Antibody mutations against the NHERF2 PDZ domain

A tyrosine flanked by glycines marks the binding site on this target, a PDZ domain from a human NHERF2/lysophosphatidic acid receptor 2 chimera. Beside its loop lie a helix and strands bearing histidines and arginines. All structures and binding effects here are inferred by computation, and none is measured.

Target sequence: MPRLCRLVRGEQGYGFHLHGEKGRRGQFIRRVEPGSPAEAAALRAGDRLVEVNGVNVEGETHHQVVQRIKAVEGQTRLLVVDQMDSTL

Starting antibody Fv: VH: QVQLQQSGSELVRPGASVKLSCKASGYTFTGFNIHWVKQRPGQGLEWIGTIITSTGRTYYDEKFKNKATLTVDTSSSTAFMQLSSLTSEDSAVYFCTRVGLGGPDRPPEEYWGQGTLVTVSA VL: QAVVTQESALTTSPGETVTLTCRSSTGAITTYNFVNWVQEKPDHFFTGLIGDTSKRIPGVPARFSGSLIGHKAALTITGAQTEDESVYFCALENGPYWVFGGGTKLTVL

Numbering is sequential along each chain. Antibody residues carry VH or VL, and unprefixed residues belong to the target. Each step mutates the parent sequence, meaning the best design so far, and is compared with it.

1. VH I52, in CDR-H2, packs against P34. Is the VH I52->L variant a stronger binder than the parent sequence? No, it is predicted to be weaker, and is dropped. No reliable pose emerges. Both side chains are equally large and hydrophobic, so isoleucine's branching may fit the proline better.

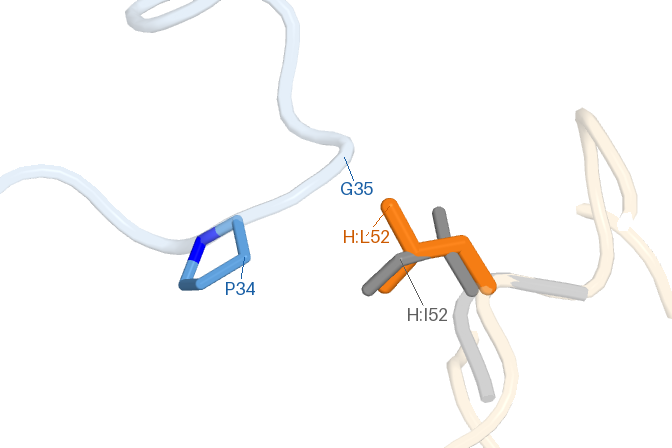
VH I52->L beside target P34 and G35, with the old side chain gray, the new one orange and target residues blue. Only one of the repeated predictions is pictured each time, with dashes for its possible hydrogen bonds; some don't hold up in repeat predictions, and the text doesn't count them.

2. VH G31, in CDR-H1, only grazes Q12. Does VH G31->L cost anything in binding? Yes, a large predicted loss rules it out. The complex cannot be modelled with confidence. Leucine may crowd this polar target loop or disturb a backbone shape that needs glycine.

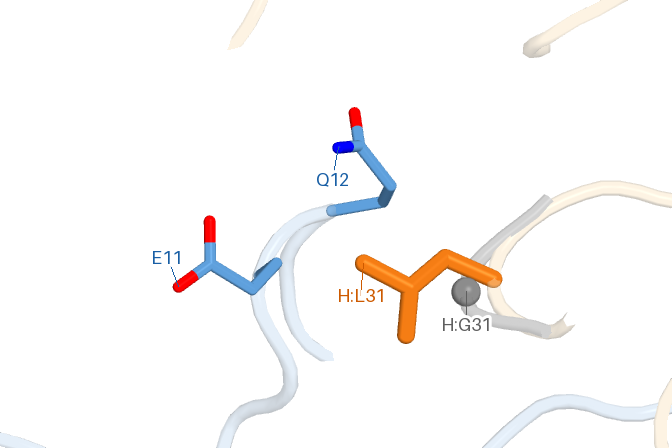
VH G31->L near target E11 and Q12.

3. VH L101, in CDR-H3, packs against R31 and E33, and its backbone hydrogen-bonds to E33. What is the binding outcome of VH L101->D? A predicted reduction, so leucine stays. The pose becomes uncertain. Aspartate probably gives up nonpolar packing while bringing a negative charge close to E33.

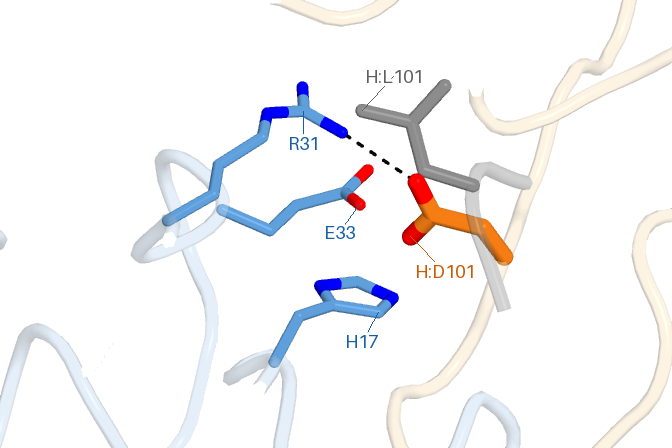
VH L101->D with target H17, R31 and E33.

4. VH G102, in CDR-H3, makes a backbone hydrogen bond to H17. Is binding impaired by VH G102->H? Yes, it is predicted to be impaired, and glycine stays. The variant has no dependable placement. A backbone lying this close to the target strand may leave no room for a ring.

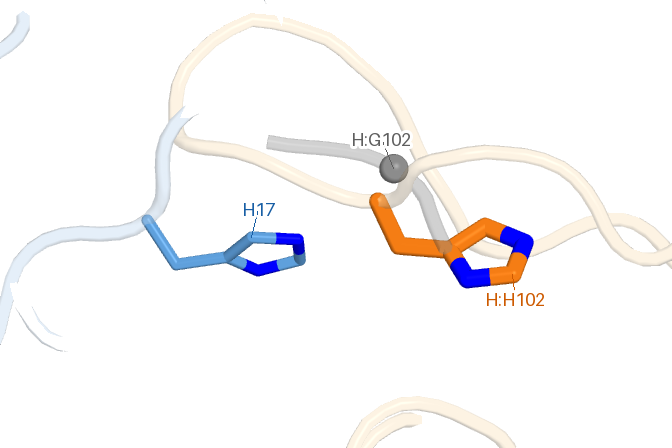
VH G102->H beside target H17.

5. VH F32, in CDR-H1, rests against E11 and Q12. What does VH F32->Y do to binding? It impairs predicted binding and is discarded. With no trustworthy pose, the cause is open, though the added hydroxyl may lack space or a partner.

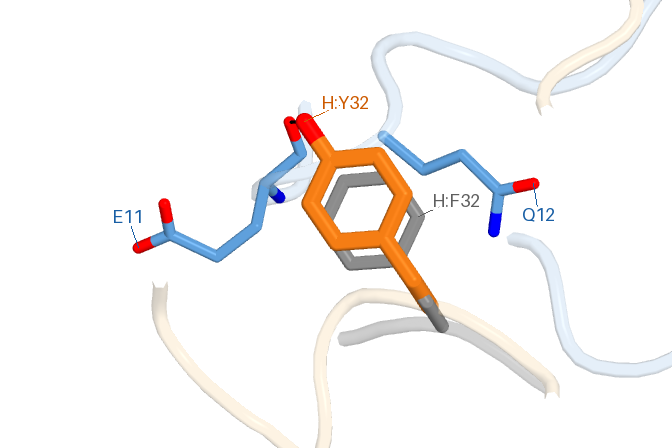
VH F32->Y with target E11 and Q12.

6. VL D52, in CDR-L2, forms a salt bridge with R30. Does VL D52->N bind more strongly than the parent sequence? No, it is computed to be weaker, so aspartate remains. The binding mode is unresolved. Asparagine is similar in size but neutral, suggesting that the charge matters opposite this arginine.

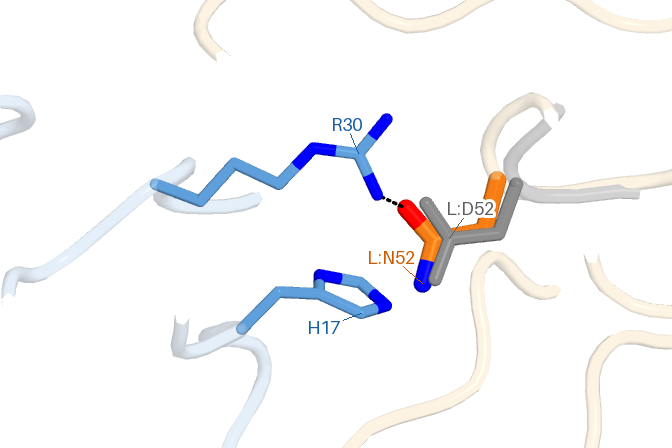
VL D52->N with target H17 and R30.

7. VH D105, in CDR-H3, packs against Y14, the tyrosine between the glycines. Does VH D105->P cost any binding? Yes, the predicted loss is large, and it is rejected. No convincing complex forms in the model. Proline removes a carboxylate and constrains the backbone, and either could be responsible.

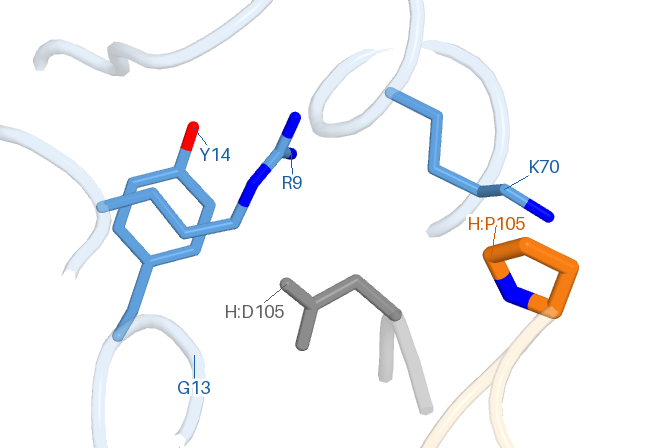
VH D105->P laid onto the earlier design's pose, with target R9, G13, Y14 and K70.

8. VH S54, in CDR-H2, lightly brushes G35. What is the binding outcome of VH S54->Y? A computed reduction, so serine is retained. The variant's placement is doubtful. A large ring may be hard to accommodate against this target loop.

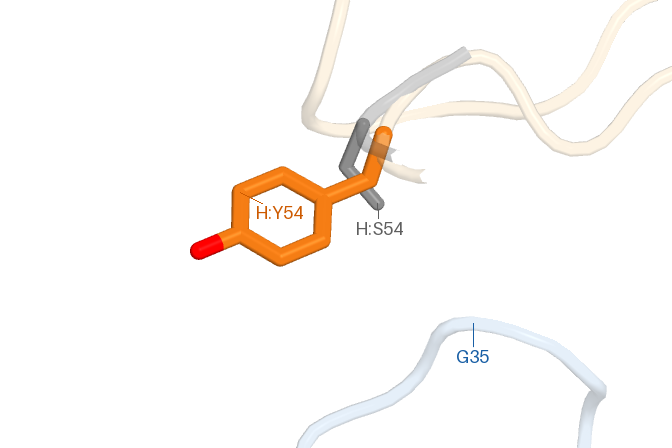
VH S54->Y near target G35.

9. VH G100, in CDR-H3, has no persistent contact with the target. Is binding impaired by VH G100->N? Not at all; predicted binding is enhanced, and the mutation joins the parent sequence. The asparagine hydrogen-bonds to the backbone of Q12. Its short amide probably gives CDR-H3 another hold on the target loop with little added bulk.

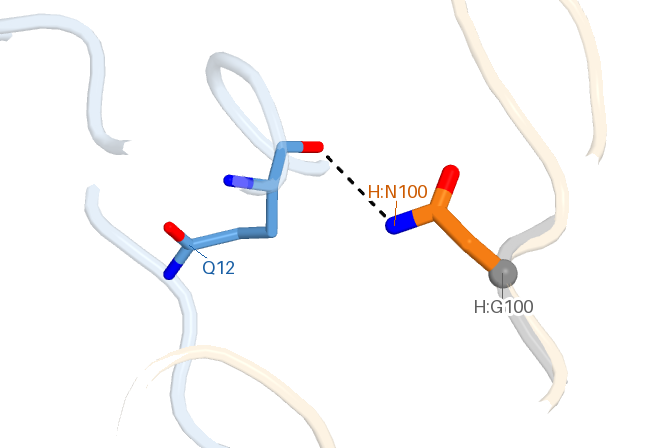
VH G100->N beside target Q12.

10. VH G102 holds H17 through its backbone. What does VH G102->M do to binding? It severely impairs predicted binding and is set aside. No reliable pose is found. Flexible methionine fails to replace glycine, as histidine does, which points to a shortage of space.

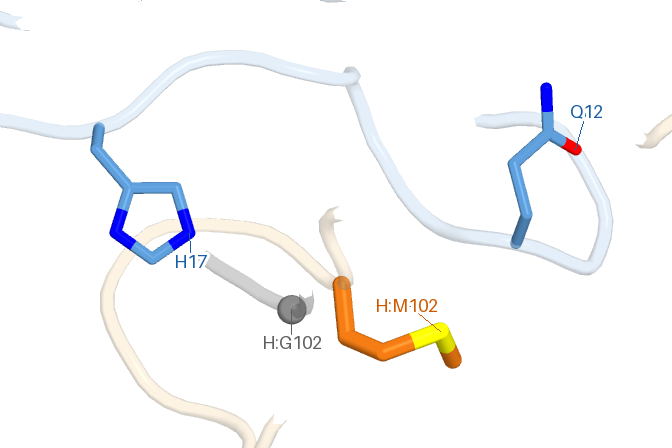
VH G102->M with target Q12 and H17.

11. VL P96, in CDR-L3, makes no lasting target contact. Is the VL P96->Y variant a stronger binder than the parent sequence? Yes, it is predicted to be stronger, and is carried forward. The tyrosine packs against R31 and P34 and hydrogen-bonds to the backbone of V32. Elsewhere, VH N33 gains a hydrogen bond to E33, VH Y59 settles against P34, and VH L101 gains a backbone bond to H17 while losing its packing on E33. Tyrosine probably suits this spot because it offers both a broad ring and a polar tip.

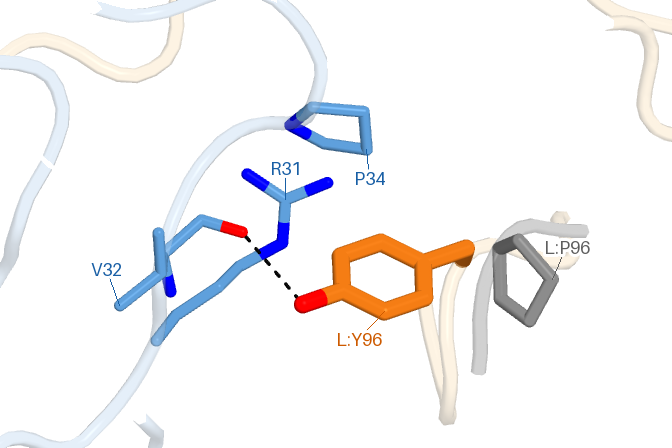
VL P96->Y with target R31, V32 and P34.

12. VH G102 still makes its backbone bond to H17. Does VH G102->K cost anything in binding? Yes, predicted binding falls sharply, and glycine is kept. The pose is again uncertain. Aromatic, nonpolar and charged replacements all fare worse, so bulk or the loss of glycine's backbone freedom is the likely problem.

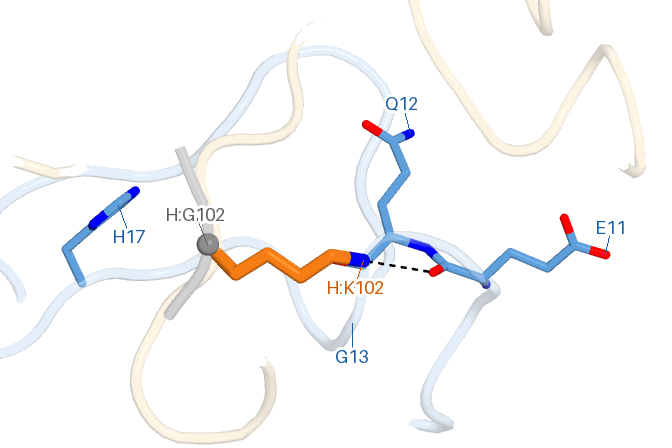
VH G102->K with target E11, Q12, G13 and H17.

13. VH Y59, in CDR-H2, now packs against P34. What is the binding outcome of VH Y59->I? A predicted improvement, which enters the parent sequence. The isoleucine has no steady target contact, and VL Y32 stops packing against R30. These contacts do not explain the gain, although a smaller residue might ease crowding around P34.

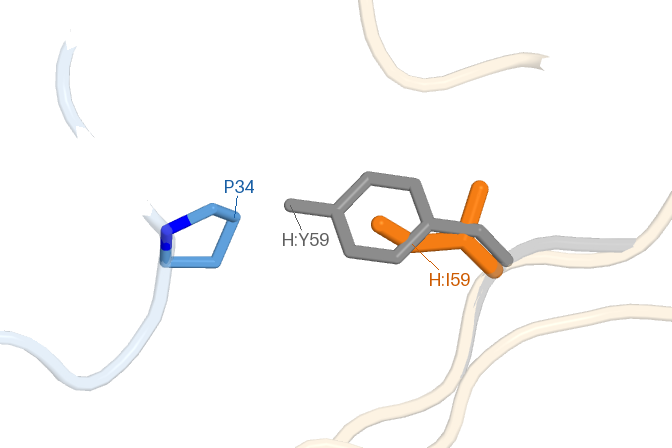
VH Y59->I near target P34.

14. VL T31, in CDR-L1, hydrogen-bonds to R30 through its backbone. Is binding impaired by VL T31->D? No, predicted binding is preserved, but without a gain the parent sequence stands. Aspartate keeps the same backbone bond, and its charge appears to add nothing.

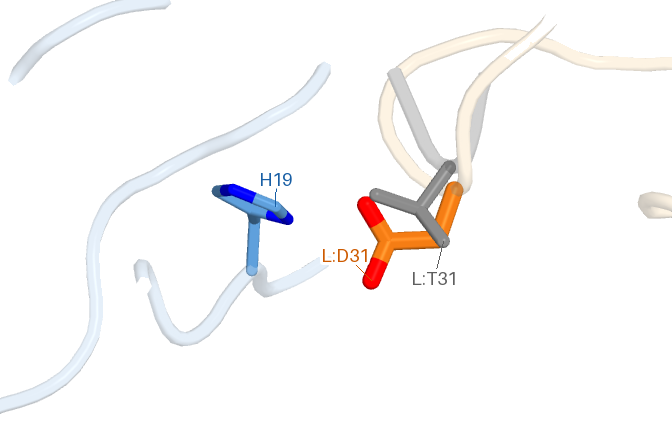
VL T31->D near target H19.

15. VL T31 retains that backbone link to R30. What does VL T31->Y do to binding? It leaves predicted binding about unchanged, so threonine stays. Tyrosine also keeps the bond. Very different side chains are probably tolerated because the main chain makes the contact.

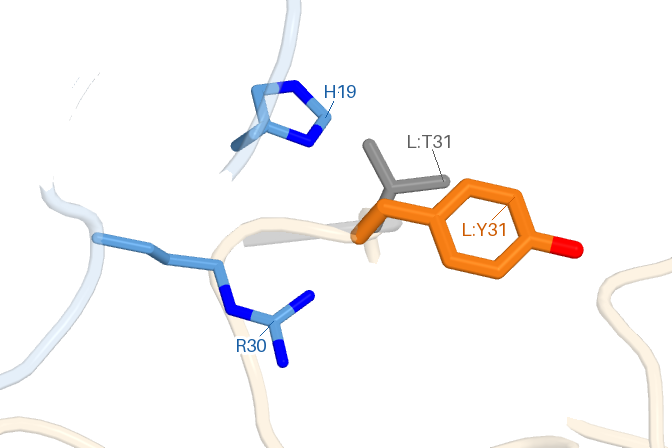
VL T31->Y with target H19 and R30.

16. VH D105 now packs against R9, G13 and Y14 and hydrogen-bonds to the Y14 backbone. Does VH D105->S bind more strongly than the parent sequence? No, it is predicted to be far weaker, and is dropped. No dependable pose remains. Serine and proline both lack the carboxylate, which may mimic the peptide C-terminus that such PDZ loops normally hold.

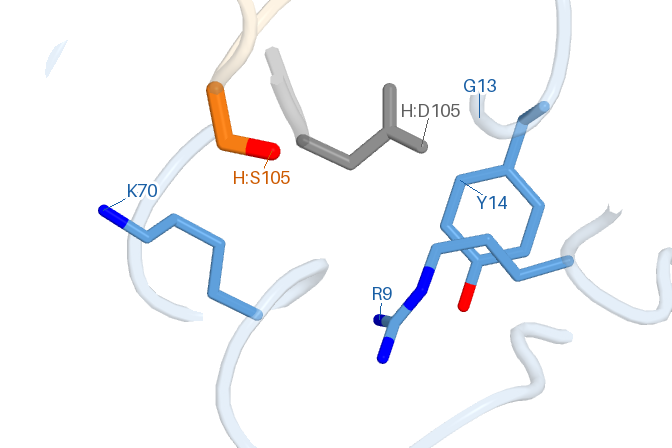
VH D105->S with target R9, G13, Y14 and K70.

17. VL F34, in CDR-L1, packs against H17, R30 and R31. Does VL F34->Q cost any binding? Yes, the predicted loss is large, so phenylalanine stays. Glutamine keeps only the R31 contact. VH T28 loses its hydrogen bonds to E11, VH N33 loses its bond to E33, and VH R106 approaches the like-charged R9. New packing of VH I52 on G35 and VH I59 on P34 does not compensate. The flat ring probably steadies the wider interface by lying against histidine and arginine side chains.

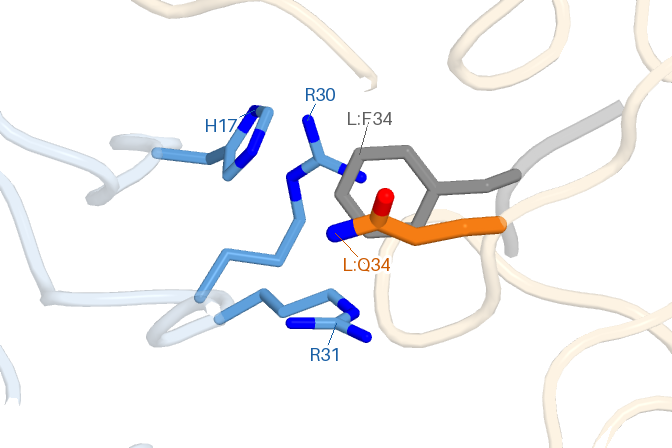
VL F34->Q with target H17, R30 and R31.

The best design carries VH Y59->I/VH G100->N/VL P96->Y. It is predicted to bind far better than the starting antibody, with a confidently modelled interface.

Final sequence: VH: QVQLQQSGSELVRPGASVKLSCKASGYTFTGFNIHWVKQRPGQGLEWIGTIITSTGRTIYDEKFKNKATLTVDTSSSTAFMQLSSLTSEDSAVYFCTRVNLGGPDRPPEEYWGQGTLVTVSA VL: QAVVTQESALTTSPGETVTLTCRSSTGAITTYNFVNWVQEKPDHFFTGLIGDTSKRIPGVPARFSGSLIGHKAALTITGAQTEDESVYFCALENGYYWVFGGGTKLTVL

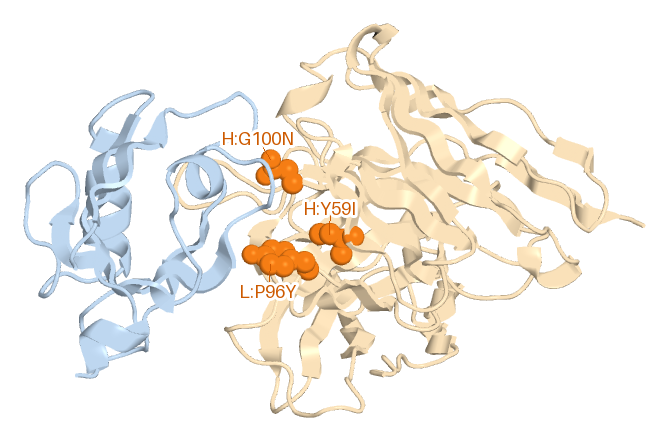
The final complex, with the target pale blue, the antibody pale orange and side chains that differ from the start as orange spheres.

Along the target loop from R9 to Y14, the predictions favor a carboxylate at VH D105, a short amide at VH N100 and phenylalanine at VH F32. On the strands, they favor glycine at VH G102 against H17, nonpolar packing from VH L101, an aromatic ring at VL F34 and a negative charge at VL D52 facing R30. Around P34, they prefer VL Y96 and VH I52, with isoleucine over tyrosine at nearby VH I59.

Other modelled contacts go untested, including VH P104 against F16, V66 and I69, and the salt bridges from VH R57 to E39 and VL E93 to R31. VL T31 tolerates both replacements tried. The predictions argue against adding bulk at VH G31, VH S54 or VH G102, putting an acid at VH L101, or removing the charge from VH D105 or VL D52. Even conservative swaps at VH F32 and VH I52 are expected to cost binding.